A minibinder against a DUF4376 domain-containing protein

The starting design is a helical, 93-residue minibinder that lies across several helices of its target, a DUF4376 domain-containing protein from Hyphomicrobiales. All structures here are computer models, and the effects on binding are predicted from them, not measured.

Target: MADRQTLLAWAASTRQAKQVSGFTFNGMRIETDPESRGVLTGAYVLAKDNPSFSIPNWKVDDGHYVTLNRETILAVGDAVTAFVQACFDKNREVDDRIASGEITTREQIIAAFEEI

Starting binder: SSLFYELFKEIGVDEEIIERAFAFFPELEDEIGESVYEDFPELIERLLQKAKTEGYREAAREFKEVARQVDDEEKRFKLRGLSGVLLAIARLS

Modelled complex:
């Protein structure tokens, strides 16, 4: 049986991996590595501040380009923020369940983060 | 505000820009940021000064490259967070 410190470290590591794994939002694959989030943060703030802001020629595939409009940029940014928050919320839940003895294995930790 | 918030302010980044960029990077909150700085104080100071003198995108690139050389997964994760924040600041500056 892994001790509490080991389980807490596994929870933190699993949260970090989930946080940067990306996710699907409205059929779109959204990358969540720190650099992608940095780029998105900039676009989000500009979209918030400029009612006509959009990103032309956003490459979605080889030879396929779209205009990423203001509404979509804001929705994606909000979804990314919610996804990252969900990762931290789940980490807190897992830590509490480790403390109560409900979670005792790495497999249980992994399964908990798959719920996101 | 976090340690990195104060460091970015010291190198001349506008407070509003720092606040908006950090909203997307909870992994750099006070305690976490302090532990990363304690591990790499001279490196972080040098790279932030480079951001001031050579540009935020150049500094972000170097943070990412240095992070690849760090063995500890958690410290590497946090250093990459700094790269992300610098890219956000670059866009907003």

The binder's helix 2 and the following loop set Phe24 against target Thr41 and Tyr44, and Phe25 against target Pro34, Arg37 and Gly38. Its helix 7 runs from target Ser13 and Gln16 across to Val45 and Leu46. Binder Arg20, Glu27 and Arg80 form salt bridges with target Asp49, Arg37 and Glu35, respectively. Each mutant is made from, and compared with, the reference: the best design so far.

1. Phe25→Lys + Arg80→Lys. Benchmarked against the starting design, this mutant ranks far lower for predicted binding. Both original residues touch target Pro34, and the mutant cannot be placed reliably. Losing an aromatic ring or altering the salt bridge to target Glu35 could each be responsible.

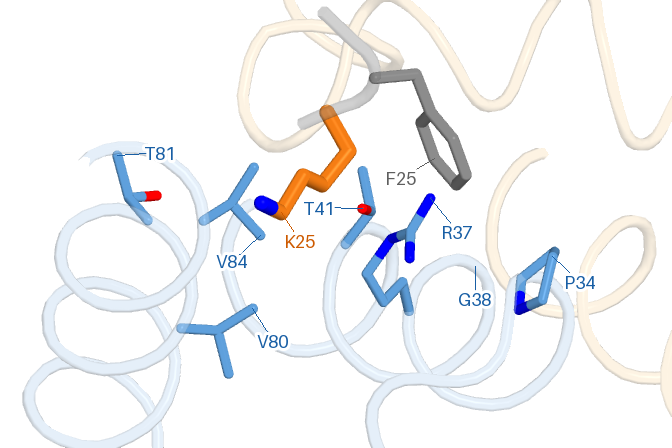
Phe25→Lys near target Pro34, Arg37 and Gly38, with the old side chain in gray, the new one in orange and target residues in blue. Only one of the repeated predictions is pictured each time, with dashes for its possible hydrogen bonds; the text goes by what most predictions agree on, which may be fewer bonds.

2. Phe25→Tyr + Arg80→Phe. The predicted effect is to weaken binding greatly. Again no dependable binding mode emerges. Tyrosine keeps the ring at 25, whereas phenylalanine cannot pair with target Glu35, but the two effects are not separated.

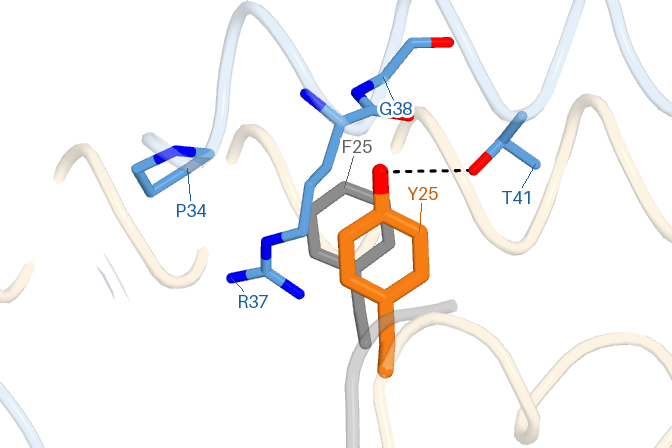
Phe25→Tyr with target Pro34, Arg37, Gly38 and Thr41.

3. Arg20→Lys + Arg91→Gln. This binder is expected to stick better than the reference. Lys20 still touches target Val45 but lacks the arginine's salt bridge to Asp49. Gln91 stays against target Gly42, leaves Leu46 and hydrogen-bonds to the backbone of Val39. A shorter, neutral side chain may suit that largely nonpolar patch, though either mutation could account for the gain. Both are carried forward.

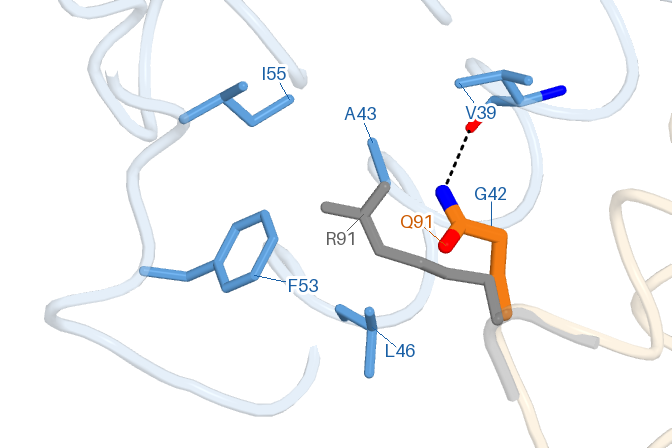
Arg91→Gln with target Val39, Gly42, Ala43 and Leu46.

4. Ala21→Thr + Phe25→Trp + Leu92→Ile. Predicted affinity increases. Ala21 only grazes target Thr41, and Thr21 makes no lasting contact. Trp25 and Ile92 keep their predecessors' partners, the larger ring perhaps covering target Pro34, Arg37 and Gly38 more fully. Binder Glu31 now reaches target Arg15 and Gln16, while binder Pro26 and Glu73 lose contacts. No single mutation can be credited, and all three enter the reference.

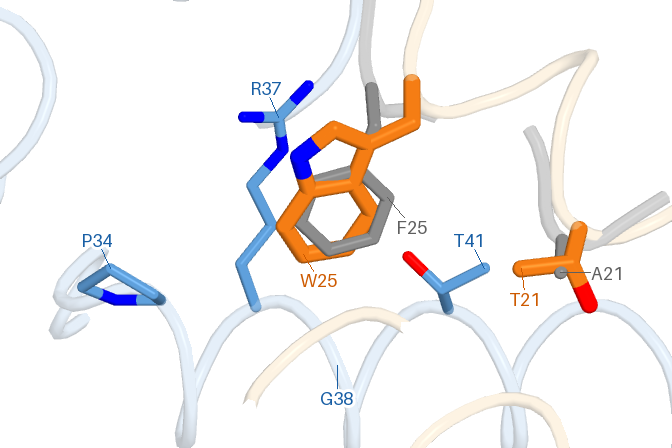
Phe25→Trp and Ala21→Thr with target Pro34, Arg37, Gly38 and Thr41.

5. Glu27→His. With this modification, computed affinity rises. The glutamate hydrogen-bonds to target Gln19 and pairs with Arg37; the histidine bonds to target Gln85 instead, still lying against Phe88. Binder Glu31 moves over to target Gln19, binder Asp30 meets Phe88, and Trp25 trades target Gly38 for Thr41. A polar ring plausibly suits a site offering both an amide and an aromatic face. His27 is kept.

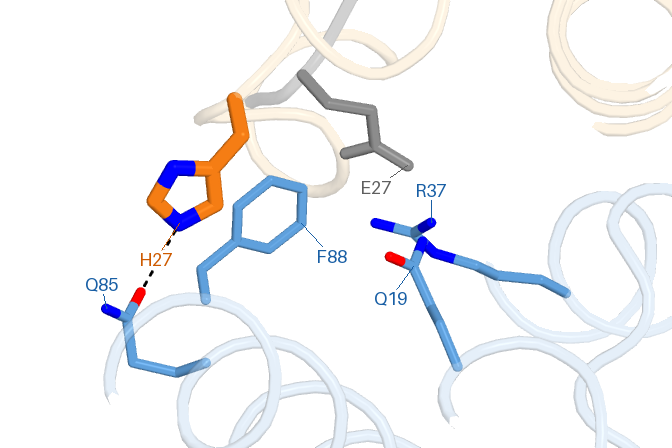
Glu27→His with target Gln19, Arg37, Gln85 and Phe88.

6. Ser83→Gly. With glycine installed, the design is predicted to be a superior binder. The serine's contact with target Glu35 disappears, but binder Leu87 gains target Gly38 and binder Phe24 gains Val45. Removing the side chain may let the helices settle closer. This mutant becomes the reference.

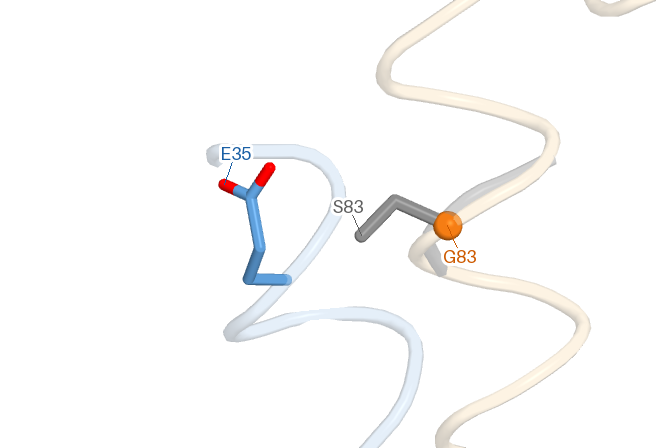
Ser83→Gly beside target Glu35.

7. Arg80→Tyr. Against the reference, this mutant ranks far lower in predicted binding. Tyrosine still touches target Pro34 but cannot form the salt bridge to Glu35, which binder Lys64 takes up. The new Phe24 and Leu87 contacts from mutant 6 also vanish, so the cost may involve seating as well as charge.

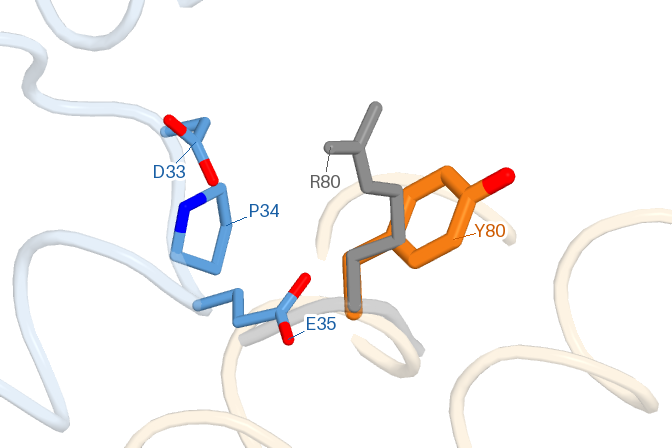
Arg80→Tyr with target Asp33, Pro34 and Glu35.

8. Glu31→Arg. This mutation sharply weakens modelled binding. In the reference, Glu31 hydrogen-bonds to target Gln19, pairs with Arg37 and rests on Phe88. Arginine merely brushes target Gln16, and the binder shifts. Repulsion from target Arg37 is a likely cause.

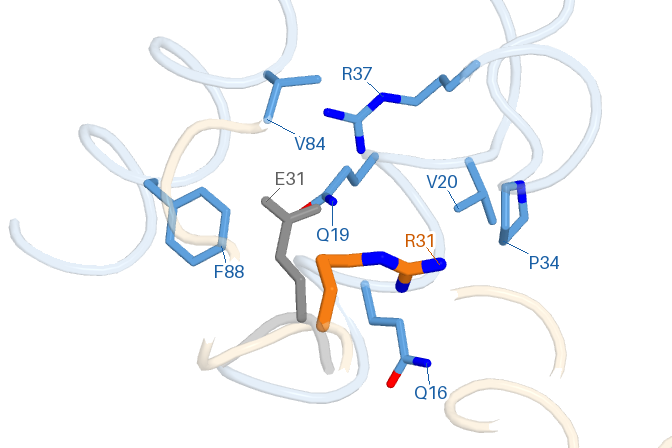
Glu31→Arg with target Gln16, Gln19, Arg37 and Phe88.

9. Arg80→Glu + Leu87→Met. This binder should, by prediction, stick about as well as the reference, which stays unchanged. Met87 keeps leucine's contacts with target Glu35, Gly38 and Val39. Glu80 touches target Pro34 but loses the salt bridge, while binder Arg61 and Lys64 both pair with Glu35. They may compensate, so arginine at 80 is not indispensable in every context.

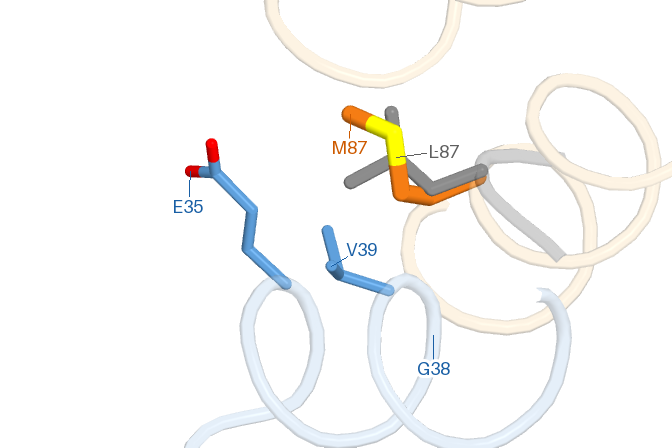
Leu87→Met with target Glu35, Gly38 and Val39.

10. Trp25→Thr + Glu31→Thr + Ile92→Tyr. Predicted affinity decreases steeply. Thr25 loses target Arg37 and scarcely reaches Thr41, Thr31 holds none of the glutamate's partners, and Tyr92 exchanges target Gly42 for Leu46. Binder Phe24 also loses its backbone hydrogen bond to target Arg37. Stripping the contacts around that arginine probably contributes.

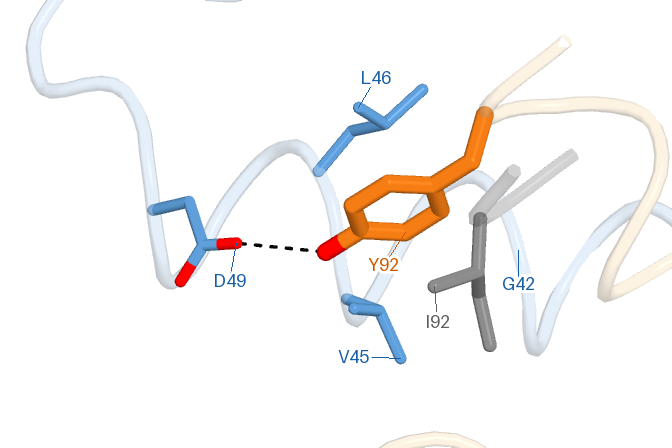
Ile92→Tyr with target Gly42, Val45, Leu46 and Asp49.

11. Glu74→Asp + Arg80→Met. Computed affinity falls a long way. Either acid at 74 only skims target Gln16. Met80 retains target Pro34 but leaves the Glu35 salt bridge to binder Lys64, and Phe24 and Leu87 lose contacts. The resemblance to mutant 7 points toward position 80, without isolating it.

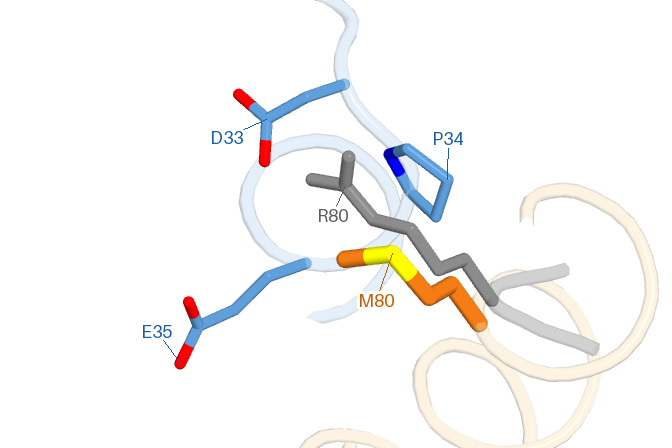
Arg80→Met with target Asp33, Pro34 and Glu35.

12. Arg80→Tyr + Gln91→Tyr. The models make this an inferior binder. Tyr80 again gives up the salt bridge to target Glu35, while Tyr91 adds target Ala43 and Leu46 to the glutamine's Val39 and Gly42. The drop is milder than with Tyr80 alone, suggesting that the extra nonpolar contact recovers some ground.

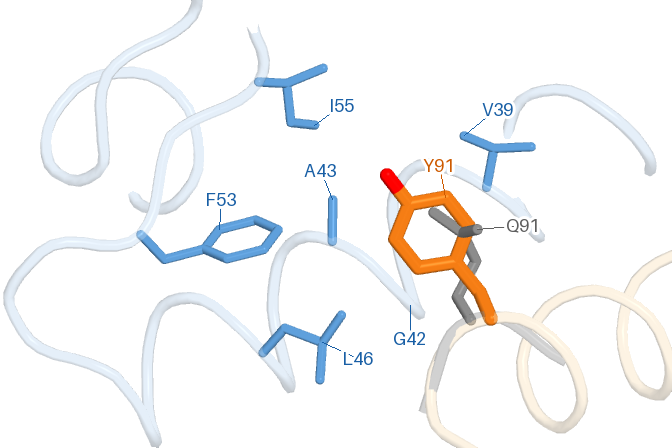
Gln91→Tyr with target Val39, Gly42, Ala43 and Leu46.

13. Glu73→Leu. Set beside the reference, the mutant ranks far lower for predicted binding, and its placement is uncertain. Glu73 makes only glancing contact with target Ser13 and Gln16, so the contacts do not explain a loss this large.

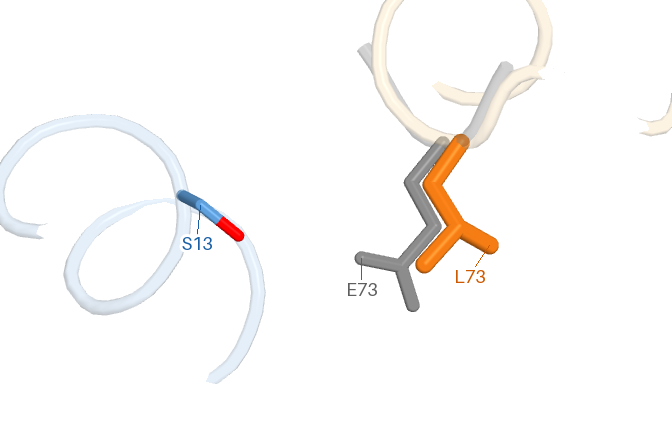
Glu73→Leu near target Ser13, with the mutant overlaid on the reference pose.

14. Phe24→Asp + Trp25→Gln + Arg80→Val. Together these greatly weaken predicted binding, leaving no trustworthy pose. They remove the rings covering target Arg37, Thr41, Tyr44 and Val45, along with the arginine that pairs with Glu35. Smaller polar groups are presumably poor substitutes for that aromatic surface.

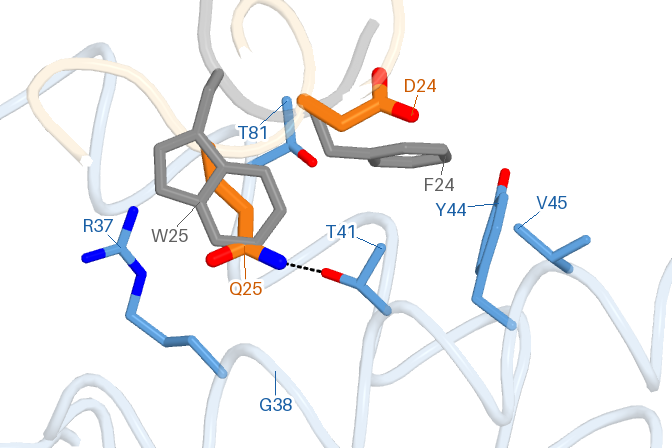
Phe24→Asp and Trp25→Gln with target Arg37, Thr41, Tyr44 and Val45.

15. Lys20→Met + Lys64→Pro. This binder is predicted to stick far worse than the reference, and it finds no well-defined position. By now reference Lys20 has a salt bridge to target Asp49, which methionine cannot make. Proline removes the lysine beside target Glu35 and may also distort binder helix 6.

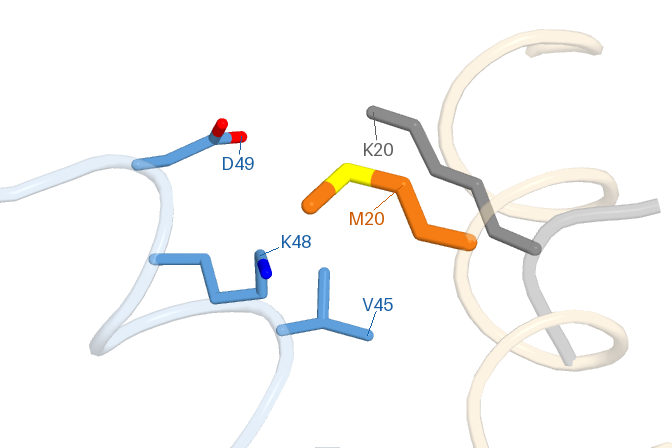
Lys20→Met with target Val45, Lys48 and Asp49.

16. His27→Asp + Glu31→Ala. Expected affinity decreases sharply. Ala31 loses its hold on the target, and Asp27 takes over target Gln19 and Arg37 while abandoning Gln85. The binder shifts, and Phe24 loses its backbone bond to target Arg37. An acid at 27 apparently cannot replace the His27 and Glu31 combination.

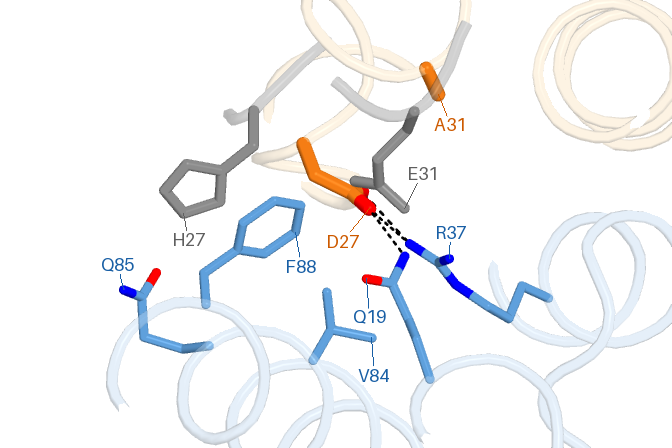
His27→Asp and Glu31→Ala with target Gln19, Arg37, Gln85 and Phe88.

17. Glu74→Gln + Arg80→Lys + Gly81→Leu. Modelled affinity falls heavily. Gln74 gains a hydrogen bond to target Gln16, and Leu81 meets target Pro34, which glycine hardly reaches. Lys80, although positive, makes no salt bridge to target Glu35, and binder Phe24 loses its bond to Arg37. Added bulk at 81 may disturb the fit, but is not tested alone.

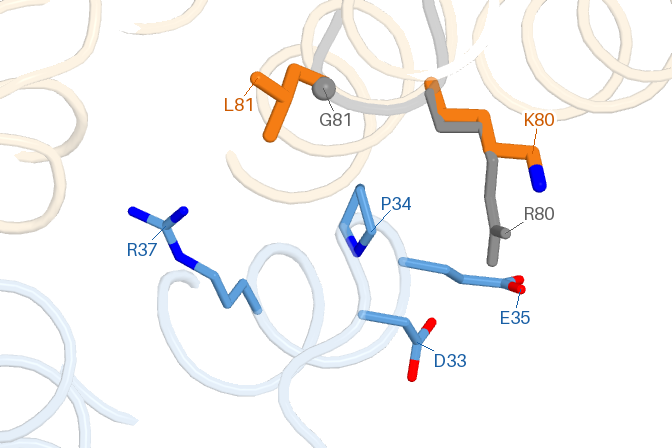
Arg80→Lys and Gly81→Leu with target Asp33, Pro34, Glu35 and Arg37.

18. Asp30→Arg + Lys64→Tyr + Arg80→Lys. The prediction is a far inferior binder, with no reliable docking. Asp30 had rested on target Phe88, and the other two positions on Glu35. Altering both of that glutamate's basic neighbours could be costly, as could the charge reversal at 30.

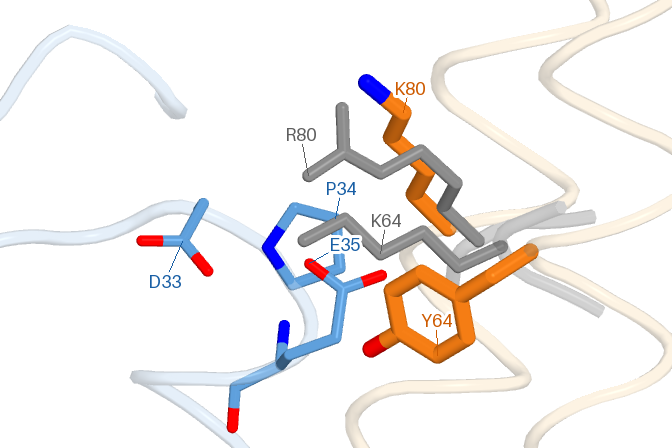
Arg80→Lys and Lys64→Tyr with target Asp33, Pro34 and Glu35, overlaid on the reference pose.

19. Glu31→Asp + Ile92→Val. This mutant ranks about level with the reference for predicted binding and is not adopted. Asp31 keeps target Gln19 and Arg37 but loses Phe88, and Val92 keeps target Gly42 and Val45. Binder Phe24 trades target Arg37 and Thr41 for Lys48. Preserving each side chain's chemistry seems to make the shortening tolerable.

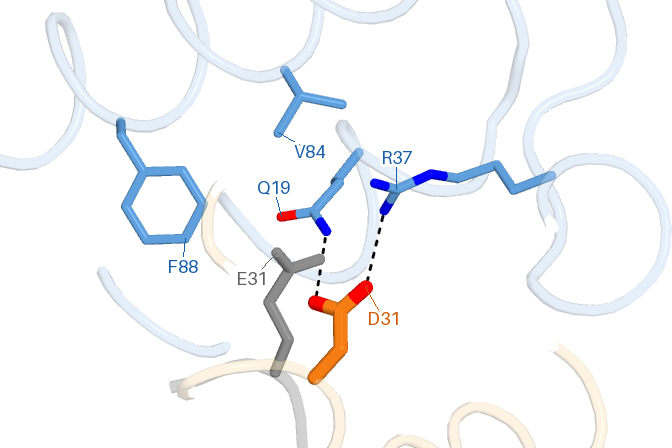
Glu31→Asp with target Gln19, Arg37, Val84 and Phe88.

The best design is mutant 6, carrying Arg20→Lys + Ala21→Thr + Phe25→Trp + Glu27→His + Ser83→Gly + Arg91→Gln + Leu92→Ile. Its interface is modelled with confidence, and it is predicted to bind far better than the start.

Final binder: SSLFYELFKEIGVDEEIIEKTFAFWPHLEDEIGESVYEDFPELIERLLQKAKTEGYREAAREFKEVARQVDDEEKRFKLRGLGGVLLAIAQIS

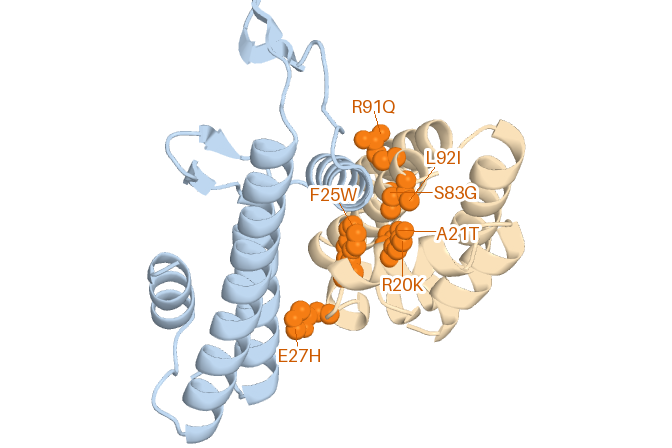
The final complex, with the target in pale blue, the binder in pale orange and side chains that differ from the start as orange spheres.

The predictions favor a binder that covers the target helix from Pro34 to Val45, with aromatic rings at binder 24 and 25 and aliphatic side chains at 87 and 92. The clearest single gains are glycine at 83 and histidine at 27, the latter facing target Gln85 and Phe88. Lysine at 20, near target Asp49, and glutamine at 91, over Val39 and Gly42, are favored as a pair.

The models also favor an acid at binder 31 for target Gln19 and Arg37, and arginine at binder 80 for target Glu35; the only replacement there that holds level is glutamate, alongside Met87 and with two other basic residues engaging Glu35. They argue against arginine at 31, tyrosine at 80 and leucine at 73 and, less directly, against losing the rings at 24 and 25 or putting proline in helix 6.